Engineer: A serine in a Gly-X-Ser-X-Gly motif marks this site on a KANL3/Tex30 alpha/beta hydrolase-like domain-containing protein from an unclassified Bacillus.

The target reads: MAYTLFKHDESAGGLAIVLPGMGYTAQAPLLHFATGIYFEAGYDVLHVNYKYSRDEMEALSGEEFEGDVRAVIDNVLSESTYHDFSLIGKSIGTKALSYLLKDERFGLARVVWLTPLLHSDHVFEVMSSSGHDGLVVIGDQDPFYNEERYAELKRKPHLECHLVEGTEHSLQVEGNALRSIDVLKDVMVLVDGFCKKG

Our 83-residue helical minibinder starts as: SKLDEFFRLFAALTSGDAPDPEAYKALAAFLNDNDLSESELFFMELALDNPAFRALFRQSDGSADEAWDAFNDFFFDDDDARR

Predicted starting complex, target first:
């Protein structure tokens, strides 16, 4: 599994781990600018770049996906030491993230949940019960949005939840690129504020 | 199949000149009401995760067969798609 590690010249105390979507890559706007925000804040930034052929994806289990992601993280952490972790998940990356939060290494990690898979019982249960400080951003036109589950997450004291009206699974306004840039800016203001609170 | 139904709903989502809010609701209901395999979920999320694919697909005829063809052509090379 491919990865990119953005390292500072001096040793960083923290690592931000970016877990993209299957089609929404780490180079896509939300994750590109989130990378910039965390790097500017002094974090090294890890991009986990999963890419599967059609045949590989047809045979891929959730357990194999988790294992592939964990192997990248284990390799990076075998070569560098960090004391602070931030995890940024997008779409399917929130499923990988929900399994990683069981790992003691991430017991104090702060988490950004972008367009989380709220239909998944596992993702929802981890988000609501894990106790990790988290930023949650999802669109009300996102097919994975679940109104009842979102309302429950919004009541959790460890979660800062934002519902972005009129946006879909990329936090974009369909057919309106300039409005989508406005939304991108608003979402990145939230990410920047969340990053600086830690 | 569940992927056939997904692409039918996805095609309805992207048909016409503007997004249809009822199509979003139908797709959300489908995703919430079905016991999806991990493989099915990965394919569905690959399609939903890519704004460029959604934008390009909006210009096609919204049949399920055309959605499958467009998906395979966009995300996989010819060797992968033939399998």
């Amino acid at each position: 599994m491919a990865y990119t590690l953005f390292k500072h010249d001096e040793s960083a105390g923290g690592l931000a781990i970016v877990l993209p979507g299957m089609g929404y890559t780490a180079q896509a706007p939300l994750l590109h600018f989130a990378t910039g925000i965390y790097f500017e804040a002094g974090y090294d930034v890890l991009h986990v770049n999963y890419k599967y052929s059609r045949d590989e994806m047809e045979a891929l289990s959730g357990e194999e996906f988790e294992g592939d992601v964990r192997a990248v993280i284990d390799n990076v952490l075998s070569e560098s030491t960090y004391h602070d972790f931030s995890l940024i998940g997008k779409s399917i990356g929130t499923k990988a993230l929900s399994y990683l939060l069981k790992d003691e290494r991430f017991g104090l990690a702060r988490v950004v949940w972008l367009t989380p898979l709220l239909h998944s019982d596992h993702v929802f249960e981890v988000m609501s019960s894990s106790g990790h400080d988290g930023l949650v951003v999802i669109g009300d036109q996102d097919p994975f949005y679940n109104e009842e589950r979102y309302a429950e997450l919004k009541r959790k004291p460890h979660l800062e939840c934002h519902l972005v009206e009129g946006t879909e699974h990329s936090l974009q306004v369909e057919g309106n690129a300039l409005r989508s840039i406005d939304v991108l800016k608003d979402v990145m203001v939230l990410v920047d504020g969340f990053c600086k609170k830690g | 199949s569940k992927l056939d139904e997904f692409f039918r709903l996805f095609a309805a989502l992207t048909s016409g000149d503007a997004p249809d809010p009822e199509a979003y609701k139908a797709l959300a209901a489908f995703l919430n009401d079905n016991d999806l395999s991990e493989s099915e979920l990965f394919f569905m999320e690959l399609a939903l995760d890519n704004p460029a694919f959604r934008a390009l697909f909006r210009q096609s005829d919204g049949s399920a067969d055309e959605a499958w063809d467009a998906f395979n052509d966009f995300f996989f090379d010819d060797d992968d798609a033939r399998r």

Analyst: That serine is target Ser91. All structures and outcomes here are a model's predictions, and real binding may differ.

Engineer: What does E45Q/L46K do in the binder's third helix?

Analyst: The pair is predicted to be tolerated, without gain. Gln45 trades packing on target Leu117 and Phe144 for hydrogen bonds to Ser91 and the Met22 backbone. Lys46 preserves leucine's packing on target Met22 and Met57. The starting design remains the current lead.

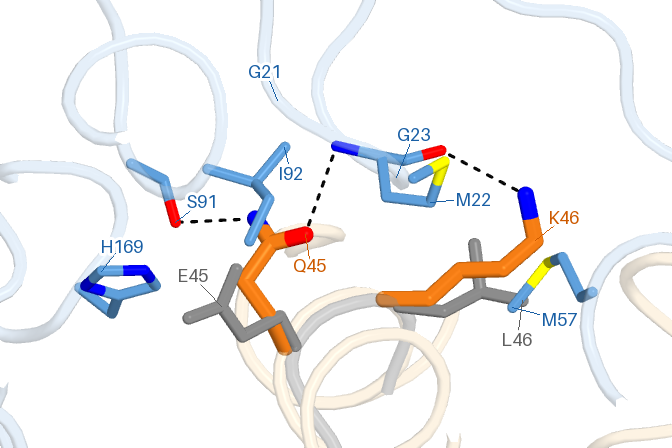
E45Q/L46K near target Met22, Met57 and Ser91, with old side chains gray, new ones orange and target residues blue. Only one of the repeated predictions is pictured each time, with dashes for its possible hydrogen bonds; the text follows the consensus of the predictions, so the two can differ.

Engineer: And N50F, in the following loop?

Analyst: It comes out behind in the prediction. Asparagine only grazes target Gly23, while phenylalanine packs against it. One glycine may offer too little cover for a hydrophobic ring.

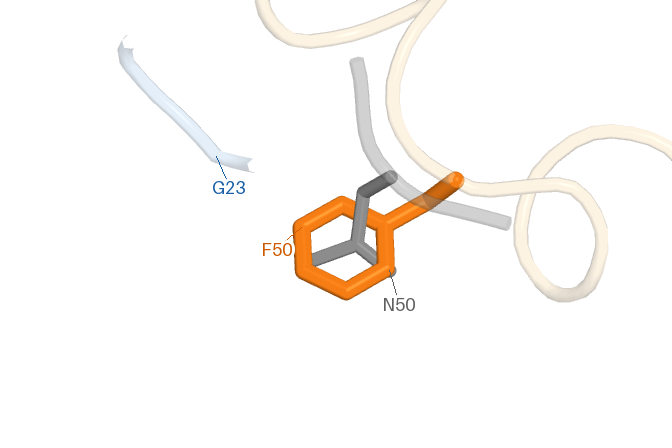
N50F beside target Gly23.

Engineer: How about E38Y/S39E/F43A/E45R?

Analyst: The calculation strongly disfavors it and finds no reliable placement. The mutations remove the side chains that pair with target Lys95, hydrogen-bond to the Met57 and Glu58 backbone, and pack on Arg54 and Ile92. Their effects cannot be separated.

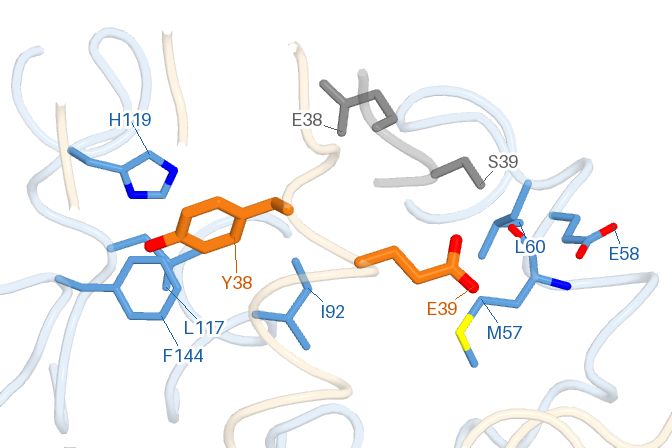
S39E/E38Y overlaid on the lead's pose, with target Met57, Glu58 and Leu60.

Engineer: What happens with Y24L/E45R/N50R/R83L?

Analyst: It is predicted to diminish binding sharply, leaving the pose uncertain. Leucine cannot reproduce binder Tyr24's hydrogen bond to target Glu174, and Arg45 reverses a charge beside Ile92. Either could contribute.

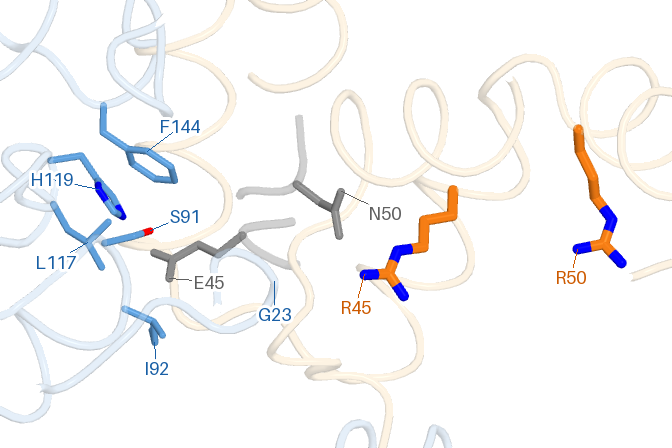
E45R/N50R superimposed on the lead's pose, near target Gly23, Ser91 and Ile92.

Engineer: Where does P21R/F42R land?

Analyst: About level in the prediction, so it is not kept. Arg21, replacing a proline without steady contact, merely brushes target Gln141. Arg42 loses phenylalanine's contact with target Phe65 but still packs on Met22, Met57, Leu60 and Ile92. Its new hydrogen bonds to the Met57 and Leu60 backbone may compensate.

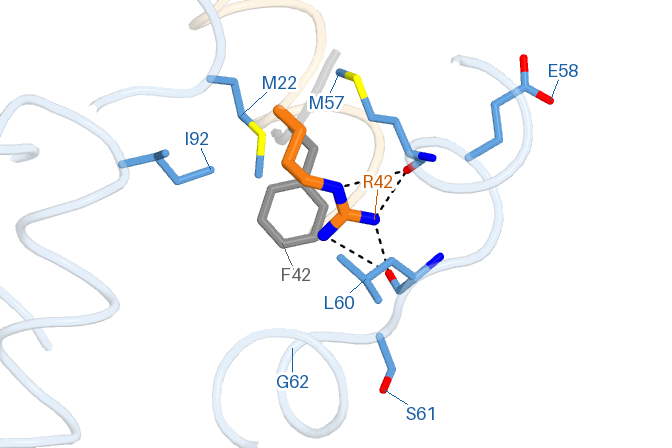
F42R among target Met22, Met57, Leu60 and Ile92.

Engineer: And L31I/E38D?

Analyst: This candidate comes out ahead in the prediction and becomes the current lead. In the second helix, Ile31 keeps leucine's packing on target Pro143 and Phe144 and adds His119. The shorter Asp38 retains the salt bridge to target Lys95 and gains a hydrogen bond to the Gly62 backbone. Either mutation, or both, may improve the fit.

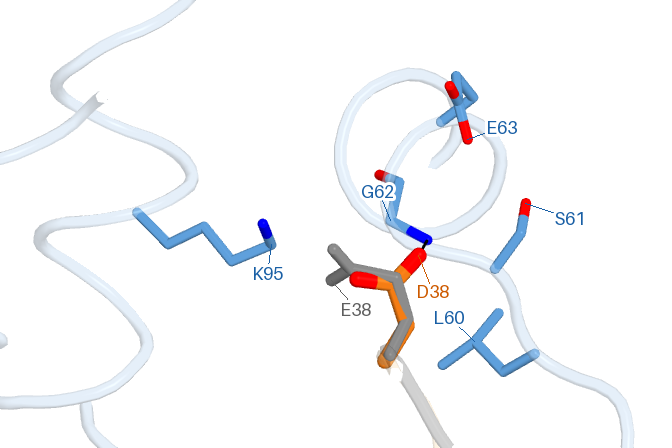
E38D with target Ser61, Gly62 and Lys95.

Engineer: What about Y24K/N32T/F42Y/D49Y?

Analyst: It is predicted to be severely damaging, with no dependable pose. Binder Asp49's salt bridge to target Lys90 is removed, and the replacement ring may crowd Gly23 and His169. But the residues contacting target Glu174, Asn146 and Phe65 change too, so the cause is unresolved.

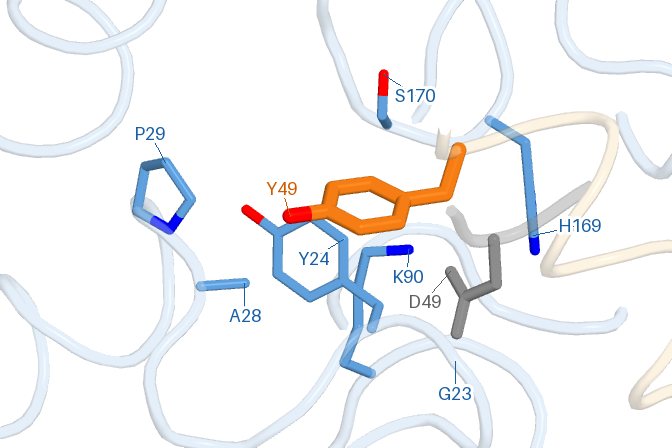
D49Y near target Gly23, Lys90 and His169.

Engineer: How does L41F/F42N/E45R/R58Y fare?

Analyst: It falls far behind in the prediction, without a convincing placement. Binder Leu41 and Phe42 both pack on target Ile92, and one grows while the other turns polar. Binder Arg58's salt bridge to target Glu174 also goes. Arg45 recurs in heavy losses, though never alone.

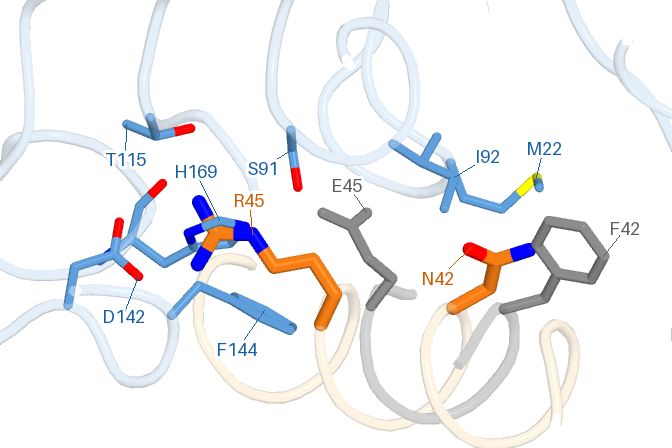
E45R/F42N laid over the lead's pose, near target Met22, Ser91 and Ile92.

Engineer: What do you make of L46Y/P51V?

Analyst: The calculation is neutral, and the lead stands. Tyr46 extends leucine's packing on target Met22 and Met57 to Gly23, while Val51 has less contact with target Gln172 than proline does. Position 46 seems to have room for a ring.

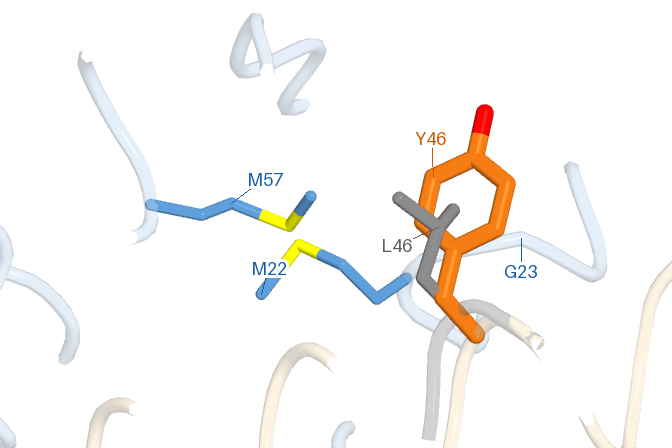
L46Y against target Met22, Gly23 and Met57.

Engineer: And S39D/L46Y/R54Y/F76Y?

Analyst: That combination is disfavored by the calculation. Tyr46 packs as before, which points toward the other mutations. Asp39 loses serine's hydrogen bonds to the target's Met57 and Glu58 backbone. Replacing binder Arg54 forfeits salt bridges to target Glu168 and Glu174, and Tyr76 lacks phenylalanine's steady packing on target Ser53, Arg54 and Met57.

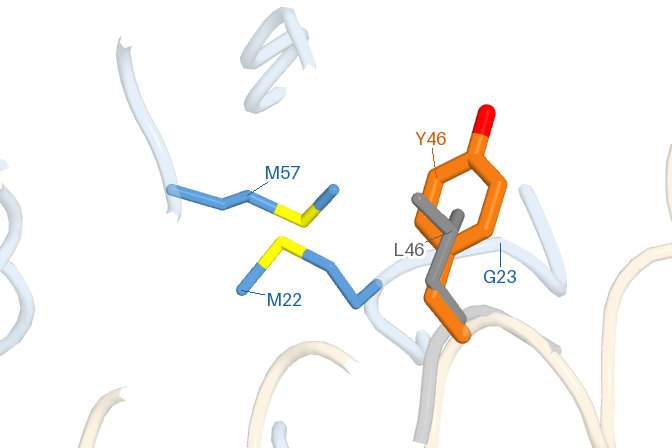
L46Y in this combination, beside target Met22, Gly23 and Met57.

Engineer: What follows from D38E/F43Y/L46F/R54H?

Analyst: It is predicted to diminish binding. Tyr43 gains a hydrogen bond to target Glu58 but leaves Arg54, and Phe46 adds target Gly23. Glu38, however, retains only its link to target Lys95, and His54 offers a hydrogen bond to target Glu174 in place of arginine's salt bridges. Those losses may outweigh the gains.

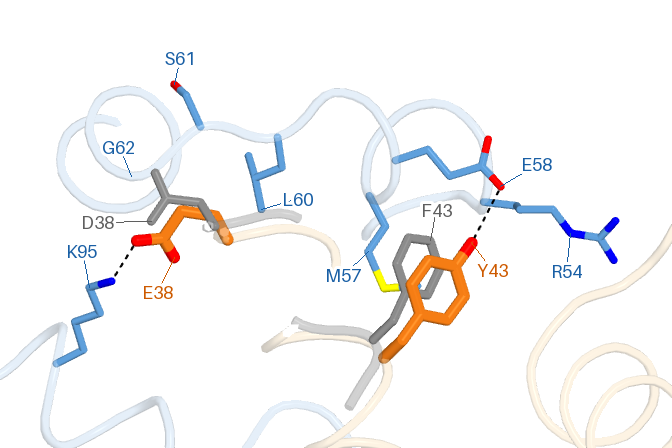
D38E/F43Y with target Met57, Glu58 and Lys95.

Engineer: What about N32H alone?

Analyst: It is predicted to boost binding and is carried into the current lead. Asparagine only hydrogen-bonds to target Asn146. Histidine packs on target His119, Phe144 and Asn146 and hydrogen-bonds to the Pro143 and Tyr145 backbone. A polar ring plausibly suits this loop, which offers both aromatic surface and backbone partners.

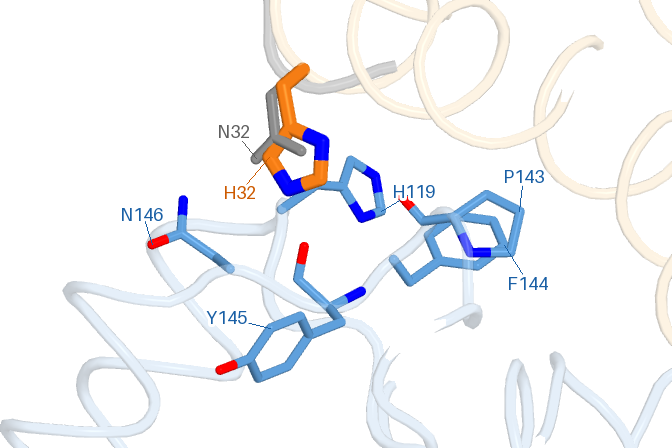
N32H beside target His119 and the Pro143 to Asn146 loop.

Engineer: And E45S/F76Q?

Analyst: It is predicted to be tolerated, but no better. Ser45 only skims target Met22, Ser91 and Ile92, where glutamate packs, and Gln76 gives up target Ser53. Those contacts appear dispensable here.

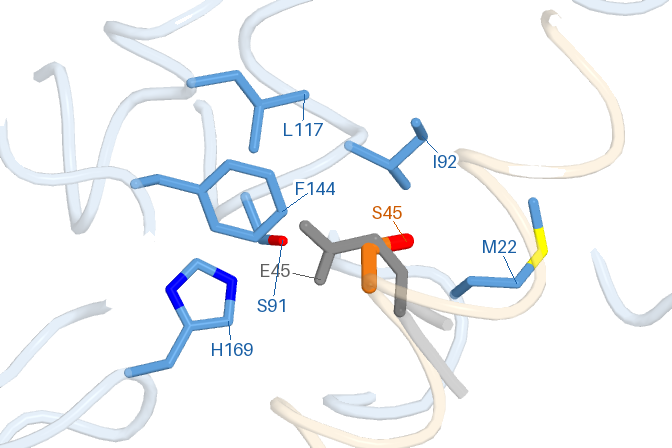
E45S near target Met22, Ser91 and Ile92.

Engineer: How does D79P compare?

Analyst: The prediction is essentially unchanged, as is the lead. Neither residue at this position in the binder's tail touches the target steadily.

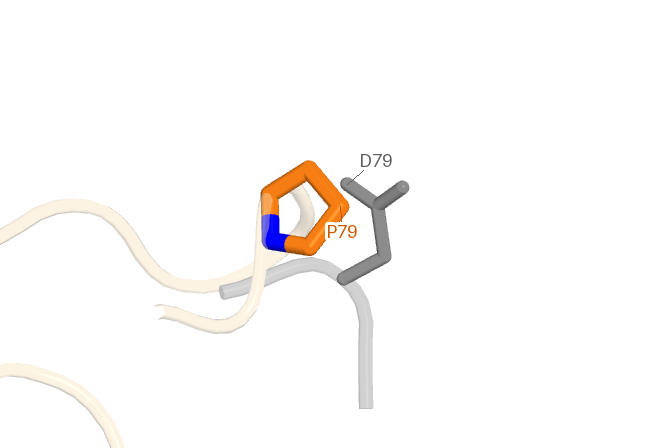
D79P, with no target residue near enough to draw.

Engineer: What of I31L/D38L/L41E/R83K?

Analyst: It is heavily disfavored by the calculation, and no trustworthy pose emerges. Leu38 cannot pair with target Lys95, and Glu41 puts charge where leucine meets target Ile92, Leu117 and Phe144. Both are plausible causes, though neither is isolated.

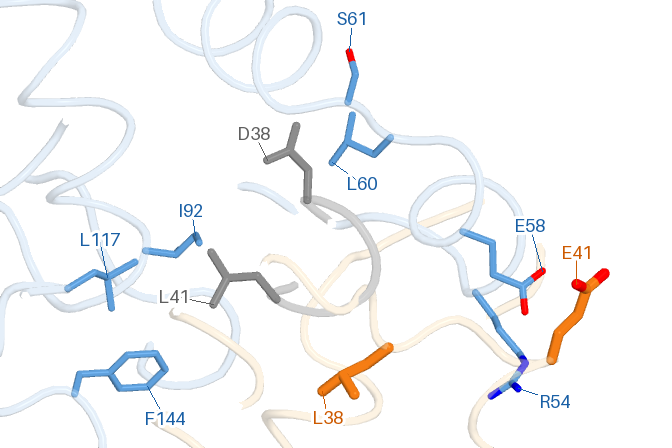
L41E/D38L placed on the lead's pose, near target Ser61, Ile92, Leu117 and Phe144.

Engineer: And L27F, in the second helix?

Analyst: It comes out far behind in the prediction. Both side chains pack on target Pro143, but with phenylalanine, binder Ala28 loses Pro143, Leu41 loses target His119 and Pro19 loses target Glu174. The larger ring may disturb how the helices sit, though these contacts hardly explain so large a drop.

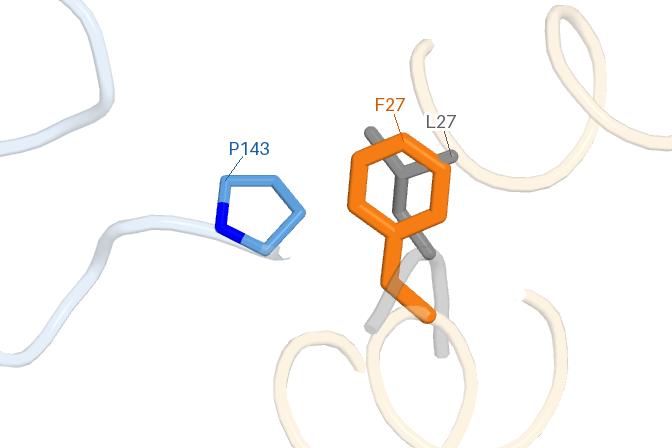
L27F against target Pro143.

Engineer: How about I31F/D38E/N72Y/F76G?

Analyst: This set is predicted to be damaging. Phe31 reaches the same partners as isoleucine, and Tyr72 adds packing on target Ser53 and Arg54, while Gly76 leaves Ser53. Glu38 again lacks the hydrogen bond to target Gly62, consistent with aspartate fitting better without proving it.

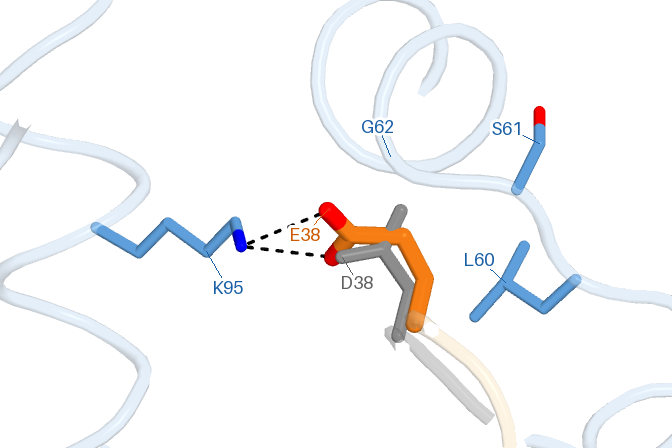
D38E with target Ser61, Gly62 and Lys95.

Engineer: And E45D/D49G/P51S/D80S?

Analyst: It is predicted to be advantageous and becomes the current lead. Where glutamate only packs, Asp45 hydrogen-bonds to target His169 and the Met22 backbone. Gly49 surrenders the salt bridge to target Lys90, while positions 51 and 80 have no steady contact before or after. Removing Asp49 might ease crowding or repulsion near Asp45, but no mutation earns individual credit.

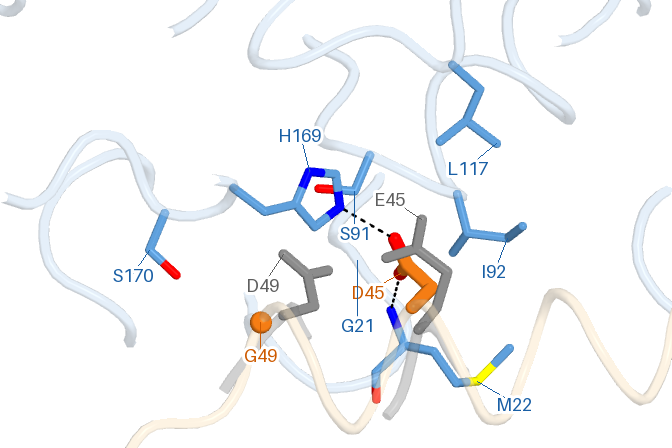
E45D/D49G near target Met22, Ser91 and His169.

Engineer: Which design is best overall?

Analyst: That last candidate, which carries L31I/N32H/E38D/E45D/D49G/P51S/D80S and comes out far ahead of the start in the prediction, with a confidently modelled interface.

Its sequence is: SKLDEFFRLFAALTSGDAPDPEAYKALAAFIHDNDLSDSELFFMDLALGNSAFRALFRQSDGSADEAWDAFNDFFFDDDSARR

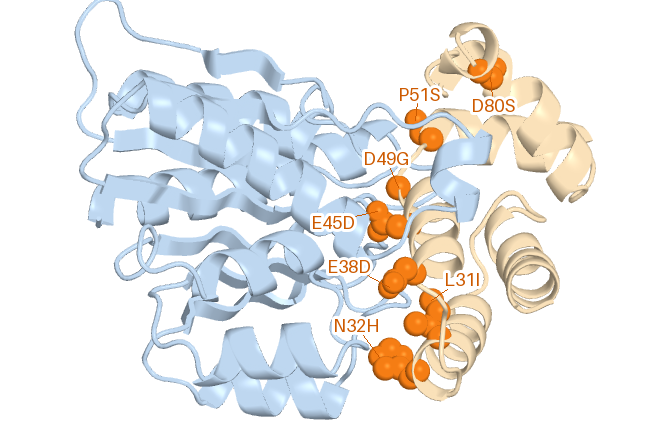
The final complex, with the target pale blue, the binder pale orange and side chains that differ from the start as orange spheres.

Engineer: So what does this target want from a binder?

Analyst: The predictions favor modest hydrophobic side chains at binder positions 27, 31 and 41, covering target Pro143, Phe144 and Leu117, with histidine at 32 alongside. Binder Phe42, Phe43 and Leu46 cover the patch around target Met22 and Met57, although 42 and 46 accept some long or aromatic alternatives.

For polar contacts, the favored design uses Asp38 against target Lys95 and Gly62, a small hydrogen-bonding Ser39, and Asp45 near target His169 together with Gly49. Binder Arg54 and Arg58 complement target Glu174.

The clearest things to avoid are phenylalanines at 27 and 50. On weaker evidence from combined mutations, the predictions also discourage arginine at 45, an acid at 41, tyrosine at 49, and losing the charge at 38 or 54.